# Exploring a minibinder for a DUF3168 protein

The target is a DUF3168 domain-containing protein from Coriobacteriales.

Target sequence: MAWTTGVPDEARVVRDALRSLGYANAYDAPVAPRLCTEPIVVSMGDWERECRQDDGSERGRRALLAHVCCDDRTDARVTAREVSRGLRGIDWAHAAAPPRMRIVACDVGLPRLYGRDRSGRWVWDVGMTMTVVVQDG

Starting binder: SKWRLIMSTLKDEALVDELYKAGMKLYKKTKKKRFPFDPGAWQEAKGYEVNAQIYSDKDGNKINKIYAVKDGKIYKLQYIEEDDQ

Predicted complex (target, then binder):
């Protein structure tokens, strides 16, 4: 029994990828508006299992969102398009990942308007589906 | 539903409980919406700005990833929903 087995954090992988593209304002956690007014926040969605191997590793797909937050309406839309384009250009199979995770692929979608958040910022969501093999130890 | 702590970057039990309560309050608000997460939604608790992300793990269990921000640092708590009904 492995009490110390880590929980995979695909959102951190995407945050680091965004930072490598030059988005220093990328987070794998929510951030207060007063600390960062125009962040890119990466959130984790549902996991879909594809198969499980005898060594305990599991292949599946992780849904993810990059929430692009901007005060200006046009800036939000433009930034989200550039974020989507940048993420699609990454060689995901060779991207840096945590020790127990291997990235197979990441399908990056077109931005979709979420709307305005509680602080009145415009938010666009860039959807992703990351195919990952997670080692159970 | 009951939620079990599976990871914390904080050790103060009373603080963790207060941050958990704030995170669950956010979960209840976002559960009423069609969107699973609102990056601008947050609660204040004990000087921290608290937010939460809910997602499903490999077995279909709900995970609540609670984030607490103070002085530019992000602290994380993770809970798994235990619903054997």
């Amino acid at each position: 029994m492995a009490w110390t087995t880590g929980v995979p954090d695909e959102a951190r992988v995407v945050r680091d990828a965004l930072r490598s593209l030059g988005y220093a304002n990328a987070y794998d956690a929510p951030v207060a508006p007063r600390l960062c007014t125009e962040p890119i926040v990466v959130s984790m969605g549902d996991w879909e299992r594809e198969c499980r191997q005898d060594d305990g590793s599991e292949r599946g797909r992780r849904a993810l969102l990059a929430h692009v937050c901007c005060d200006d309406r046009t800036d939000a839309r433009v930034t989200a398009r550039e974020v989507s384009r940048g993420l699609r250009g990454i060689d995901w199979a060779h991207a840096a990942a945590p020790p127990r995770m291997r990235i197979v692929a990441c399908d990056v979608g077109l931005p979709r308007l979420y709307g305005r958040d509680r602080s009145g910022r415009w938010v666009w969501d860039v959807g992703m589906t990351m195919t990952v093999v997670v080692q159970d130890g | 539903s009951k939620w079990r702590l599976i990871m914390s970057t904080l050790k103060d039990e009373a603080l963790v409980d207060e941050l958990y309560k704030a995170g669950m309050k956010l979960y209840k608000k976002t559960k009423k919406k069609r969107f699973p997460f609102d990056p601008g939604a947050w609660q204040e608790a004990k000087g921290y700005e608290v937010n939460a992300q809910i997602y499903s793990d490999k077995d279909g269990n709900k995970i609540n990833k609670i984030y607490a921000v103070k002085d530019g640092k992000i602290y994380k708590l993770q809970y798994i929903e235990e619903d054997d009904q």

All structures and binding effects described here come from prediction rather than experiment.

## Variant 1

The starting binder has no reliable pose from which to read contacts. What happens with glutamate in place of its Thr9, alanine in place of Lys29 and threonine in place of Ser56?

Prediction: The variant ranks higher and becomes the template for further mutations. Glu9 and Ala29 make no lasting target contact. Thr56, a residue suited to its strand, hydrogen-bonds with target Asp46 and, through its backbone, with Trp47 and Arg62, possibly anchoring the binder.

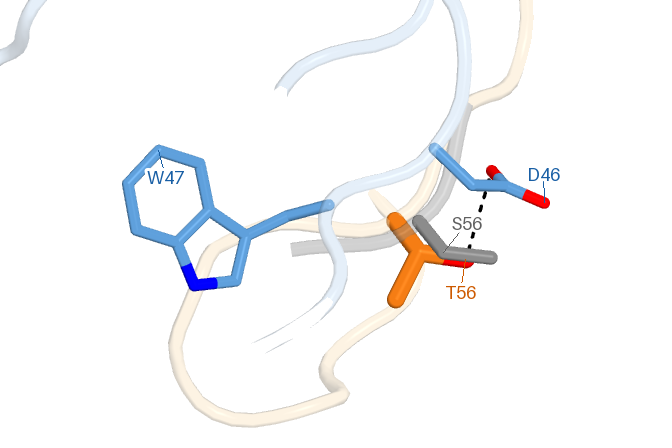
Threonine in place of Ser56 near target Asp46 and Trp47, with old side chains gray, new ones orange and target residues blue. Here and below, any dashes link polar atoms that lie close in one sampled model; the text counts only contacts that most of the models share.

## Variant 2

Binder Lys58 lies against target Trp47 and Val134 and pairs with Asp136; Phe35 and Gln78 lack steady contacts. How does the binder fare with aspartate in place of Phe35, arginine in place of Lys58 and glutamate in place of Gln78?

Prediction: It ranks lower, and the template stays. With no reliable pose, contacts cannot explain why.

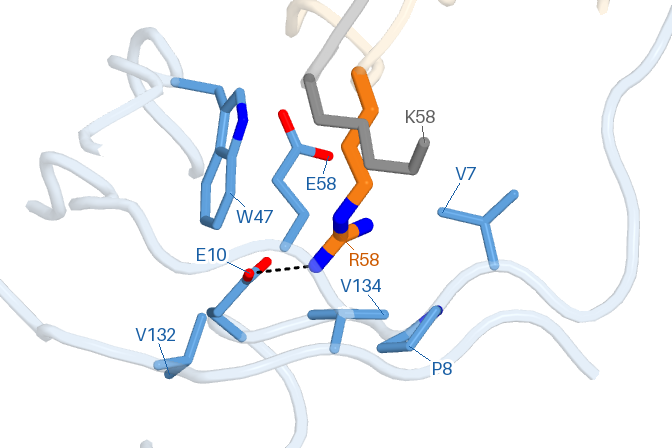
Arginine in place of Lys58, near target Glu10, Trp47 and Val134.

## Variant 3

Binder Phe37 rests on target Pro30, Val41, Ser43 and His67, and Asp38 on Asp117 and Arg118; Lys11 has no steady partner. What follows from phenylalanine in place of Lys11, leucine in place of Phe37 and serine in place of Asp38?

Prediction: Predicted binding is weaker and the pose uncertain. The smaller loop residues may cover the target less well.

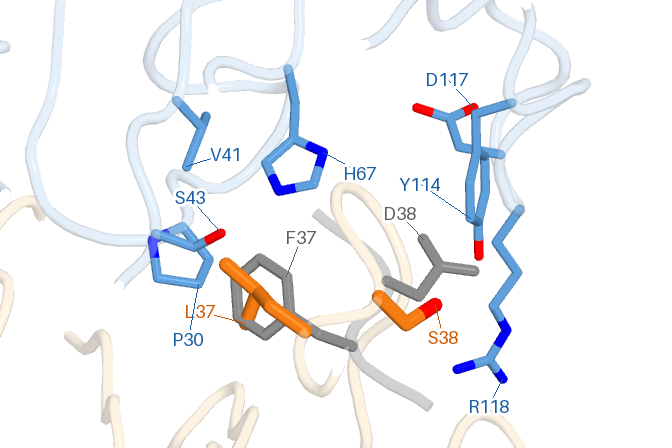
Leucine in place of Phe37 and serine in place of Asp38, near target Val41, His67 and Arg118.

## Variant 4

Beside binder Phe37, Trp42 covers target Pro30, Val31 and Ala32. Gly72 grazes target Leu35, and Met7 has no lasting contact. What about isoleucine in place of Met7, tryptophan in place of Phe37, phenylalanine in place of Trp42 and proline in place of Gly72?

Prediction: The set is predicted to be deleterious, leaving no dependable pose. Ring size may matter, though no mutation is isolated.

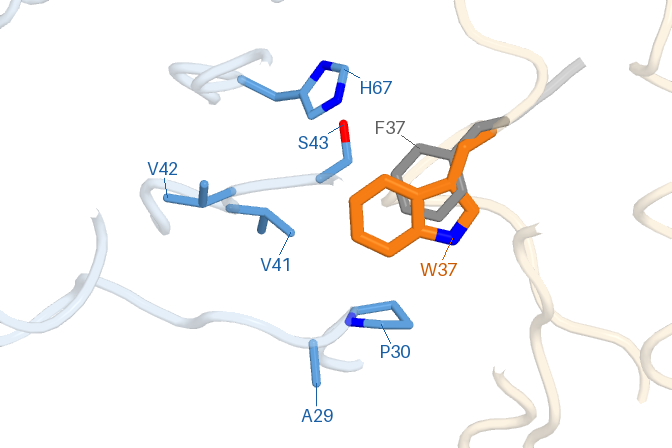
Tryptophan in place of Phe37, near target Pro30, Val41 and His67.

## Variant 5

Binder Pro39 nestles against target Val41, His67 and Cys69, while Val69 brushes Pro30 and Leu35. What do methionine in place of Pro39 and isoleucine in place of Val69 do?

Prediction: The variant ranks lower, without a clear pose. Proline's rigidity may help shape this binder loop.

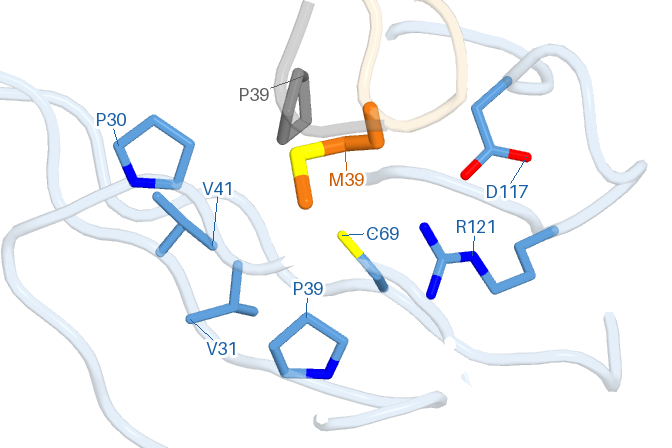
Methionine in place of Pro39, near target Val41, Cys69 and Arg121.

## Variant 6

Binder Gln53 hydrogen-bonds to the backbone of target Met44. What if methionine in place of Gln53 accompanies arginine in place of Lys58 and glutamate in place of Gln78?

Prediction: Predicted binding is stronger, and this becomes the template. In a shifted pose, Met53 packs against target Ala29, Pro30 and Ser43. Arg58 forms a salt bridge with target Glu10, and Glu78 reaches Thr5 and Gly6. The last two mutations also appeared in variant 2, suggesting that the difference lies in gaining nonpolar Met53, keeping Phe35, or both.

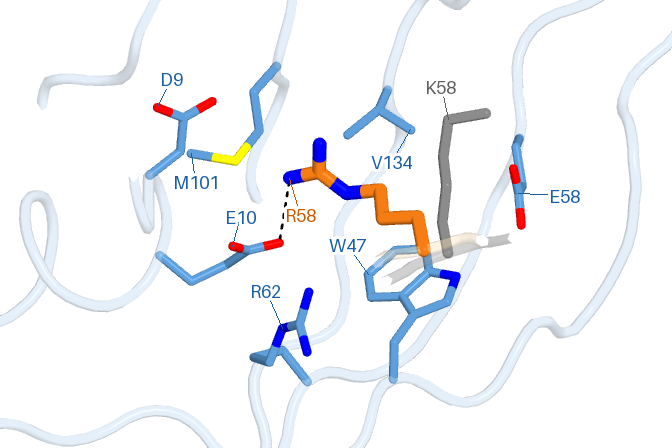
Arginine in place of Lys58, near target Glu10, Trp47 and Arg62.

## Variant 7

Binder Thr56 bonds with target Asp46, Arg58 pairs with Glu10, and Asp57 skims Trp47 and Arg62; Leu5 has no steady partner. What comes of valine in place of Leu5, tryptophan in place of Thr56, lysine in place of Asp57 and asparagine in place of Arg58?

Prediction: It ranks far lower, with no trustworthy pose. Bulk at 56 and lost charge at 58 are plausible causes.

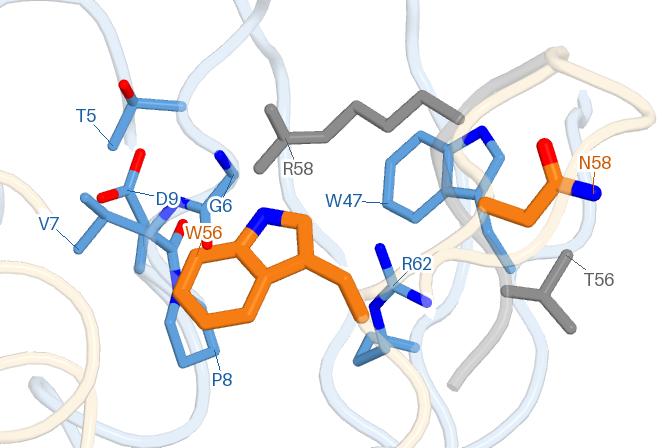
Tryptophan in place of Thr56 and asparagine in place of Arg58, overlaid on the template's pose near target Trp47 and Arg62.

## Variant 8

Binder Asp38 hydrogen-bonds to the backbone of target Arg118, Tyr67 lies on Ala29 and Pro30, and Asp57 makes only glancing contact. What is the effect of tyrosine in place of Asp38, glycine in place of Asp57 and phenylalanine in place of Tyr67?

Prediction: Predicted binding is much weaker and the pose unresolved. Losing aspartate's hydrogen bond may contribute.

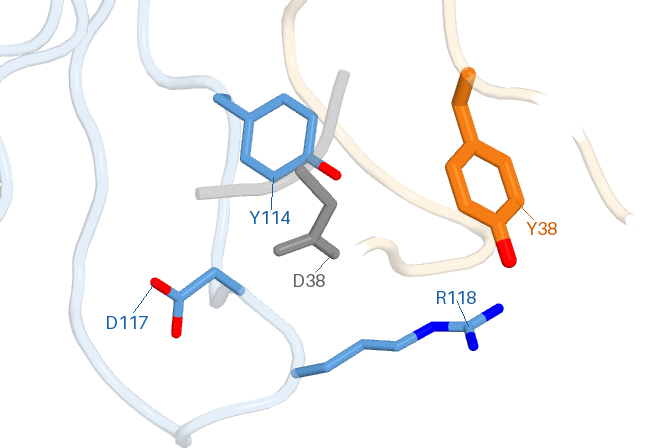
Tyrosine in place of Asp38, overlaid on the template's pose near target Tyr114, Asp117 and Arg118.

## Variant 9

Binder Phe35 now touches target Met44, Gly45 and Ala63 through Leu65, while helical Leu19 has no steady contact. What happens with isoleucine in place of Leu19 and aspartate in place of Phe35?

Prediction: The pair is predicted to be beneficial and is carried forward. Ile19 stays off the interface, and Asp35 touches target Leu65 near the like-charged Asp125, which hardly explains a gain. Binder Tyr55 and Thr56 newly engage target Gly45, which may help. Aspartate at 35, also present in variant 2, appears to depend on context.

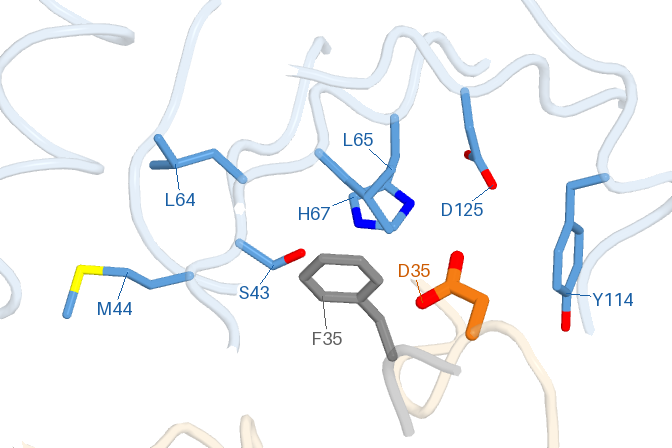
Aspartate in place of Phe35, near target Met44, Leu65 and Asp125.

## Variant 10

Binder Tyr55 covers target Pro8, Met44 and Gly45, Arg58 pairs with Glu10, and Tyr67 covers Ala29 and Pro30. How do arginine in place of Tyr55, leucine in place of Arg58 and arginine in place of Tyr67 fare?

Prediction: The variant ranks far lower and lacks a reliable pose. It probably suffers from putting charges on nonpolar surfaces while removing a salt bridge.

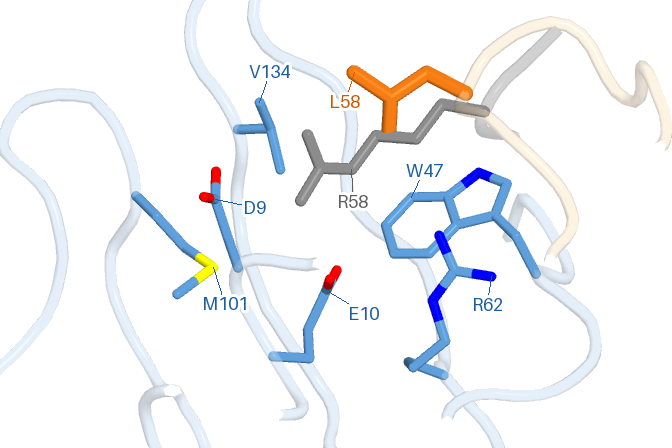
Leucine in place of Arg58, overlaid on the template's pose near target Glu10, Trp47 and Val134.

## Variant 11

Binder Ile54 grazes target Met44; Met7, Lys28 and Lys65 lack steady contacts. What results from lysine in place of Met7, glutamate in place of Lys28, valine in place of Ile54 and alanine in place of Lys65?

Prediction: It ranks higher and is the new template. These positions gain no contacts, so the benefit may be indirect. Binder Pro39 now reaches target Val123, and Thr56 trades a hydrogen bond with Asp46 for one with Trp47's backbone.

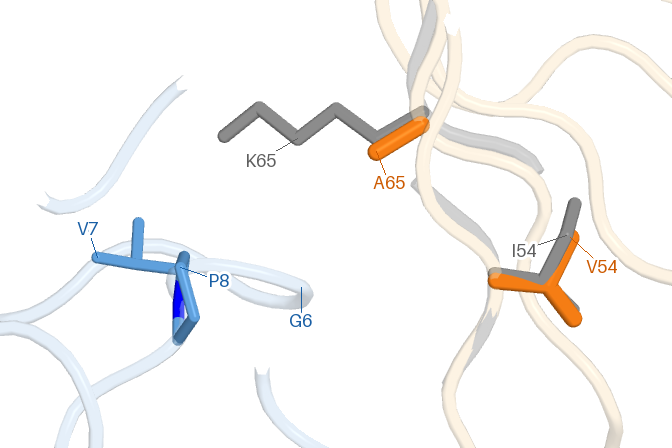
Valine in place of Ile54 and alanine in place of Lys65, with target Gly6, Val7 and Pro8.

## Variant 12

Binder Asp38 hydrogen-bonds with target Tyr114 and Arg118, Glu49 pairs with Arg34, and Tyr67 rests on Ala29 and Pro30. What about threonine in place of Asp38, aspartate in place of Glu49 and glutamate in place of Tyr67?

Prediction: Predicted binding is far weaker, with no dependable pose. Disturbed hydrogen bonds or a charge against nonpolar residues could be responsible.

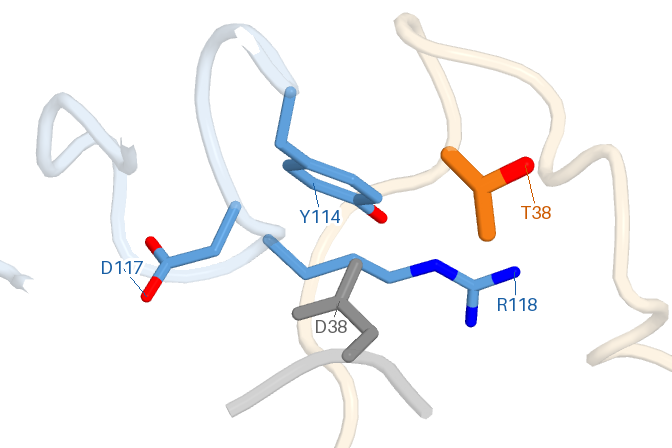
Threonine in place of Asp38, overlaid on the template's pose near target Tyr114, Asp117 and Arg118.

## Variant 13

Leu26, in the binder's helix, has no lasting target contact. What does valine in place of Leu26 do?

Prediction: The mutation is predicted to be deleterious. Val26 also stays off the target, so valine's poorer fit to helices may be the cause.

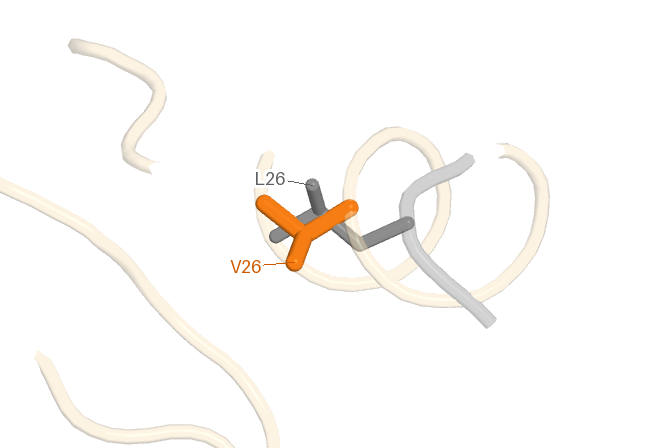
Valine in place of Leu26, with no target residue close enough to show.

## Variant 14

Tyr67 extends from a binder strand onto target Ala29 and Pro30. What happens with valine in place of Tyr67?

Prediction: The variant ranks far lower. Val67 reaches only target Pro30, and binder Thr56 loses hydrogen bonds to the backbones of Gly45 and Trp47. Valine seems too short to cover this patch.

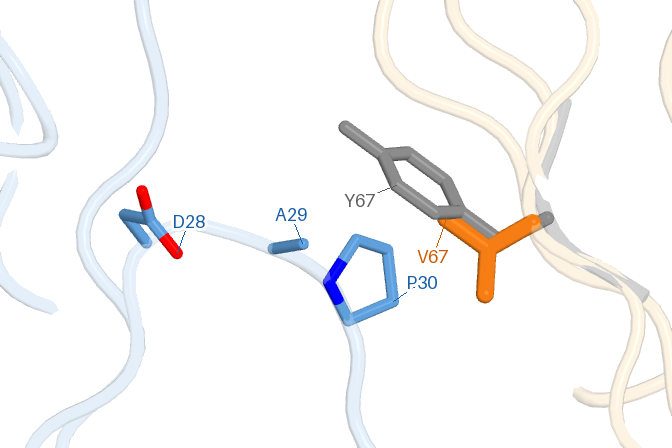
Valine in place of Tyr67, near target Asp28, Ala29 and Pro30.

## Variant 15

Binder Met53 sits against target Ala29, Pro30 and Ser43. What is the effect of glycine in place of Met53?

Prediction: Predicted binding is much weaker. Gly53 holds no steady contact and the pose shifts. Removing the side chain probably leaves a gap and loosens the strand.

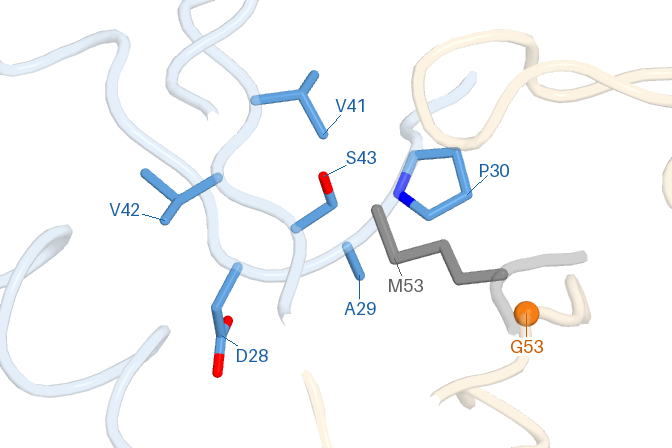
Glycine in place of Met53, near target Ala29, Pro30 and Ser43.

## Variant 16

Ile74, on a binder strand, has no steady target partner. How does glutamine in place of Ile74 fare?

Prediction: The mutation is predicted to be beneficial and joins the template. Gln74 only brushes target Ala29 and Pro30. The gain may arise elsewhere, as binder Arg58 now meets target Pro8 and Asp59 forms a salt bridge with Arg49.

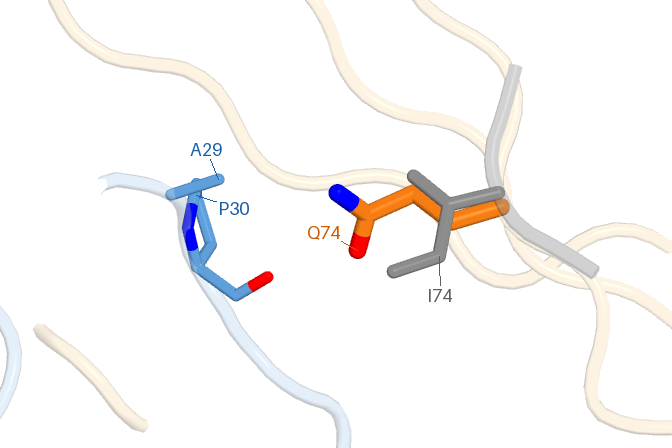
Glutamine in place of Ile74, near target Ala29 and Pro30.

## Variant 17

Binder Glu49 pairs with target Arg34, and Asn51 touches Pro30. What follows from methionine in place of Glu49 and serine in place of Asn51?

Prediction: The pair is predicted to be roughly neutral, so the template stands. Ser51 still touches target Pro30, while Met49 has no lasting contact, suggesting that this salt bridge adds little.

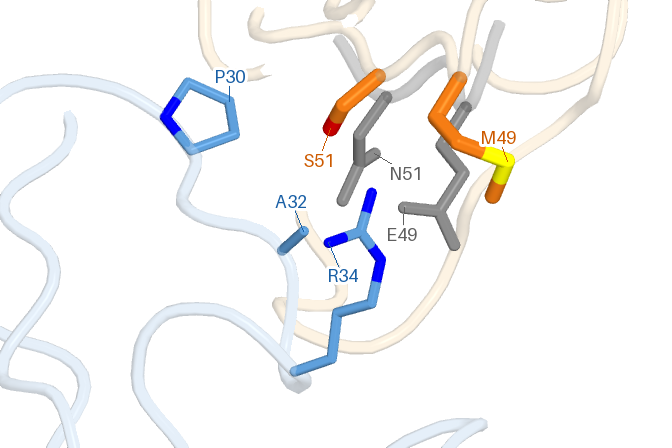
Methionine in place of Glu49 and serine in place of Asn51, near target Pro30, Ala32 and Arg34.

## What the predictions favor

Variant 16, which accumulates the mutations of variants 1, 6, 9 and 11, is the best overall. It ranks far above the start and has a confidently modelled interface.

Final binder: SKWRLIKSELKDEALVDEIYKAGMKLYEATKKKRDPFDPGAWQEAKGYEVNAMVYTDRDGNKINAIYAVKDGKQYKLEYIEEDDQ

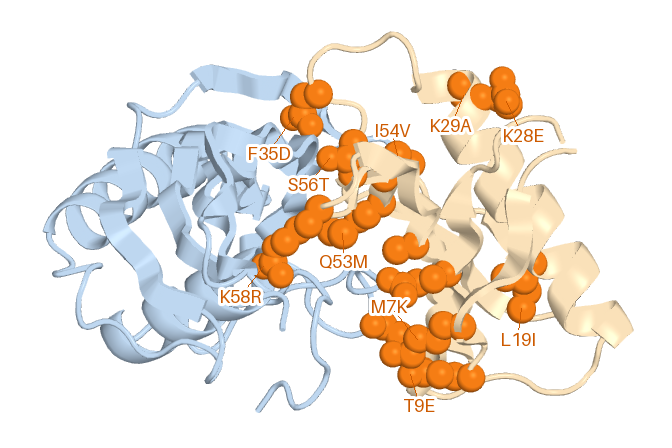
The final complex, with the target pale blue, the binder pale orange and side chains that differ from the start as orange spheres.

The predictions favor large side chains around target Ala29 and Pro30. Binder Met53 and Tyr67 have the clearest support, since shrinking either alone is very costly. Phe37 and Trp42 add aromatic cover nearby, and Pro39 fits against target His67, Cys69 and Val123.

Other apparent preferences rest on combined mutations. They include binder Asp38 for hydrogen bonds to target Tyr114 and Arg118, Tyr55 over Pro8 and Met44, and compact Thr56 along the strand from Gly45 to Trp47. A long, positive side chain at binder position 58 can both lie on target Trp47 and reach Glu10.

Binder positions 49 and 51 look tolerant, and glutamine is preferred to isoleucine at 74. The predictions argue against shrinking the central side chains, charging the binder's tyrosine positions, reshaping its loop from Phe37 to Trp42, or putting valine at helical position 26.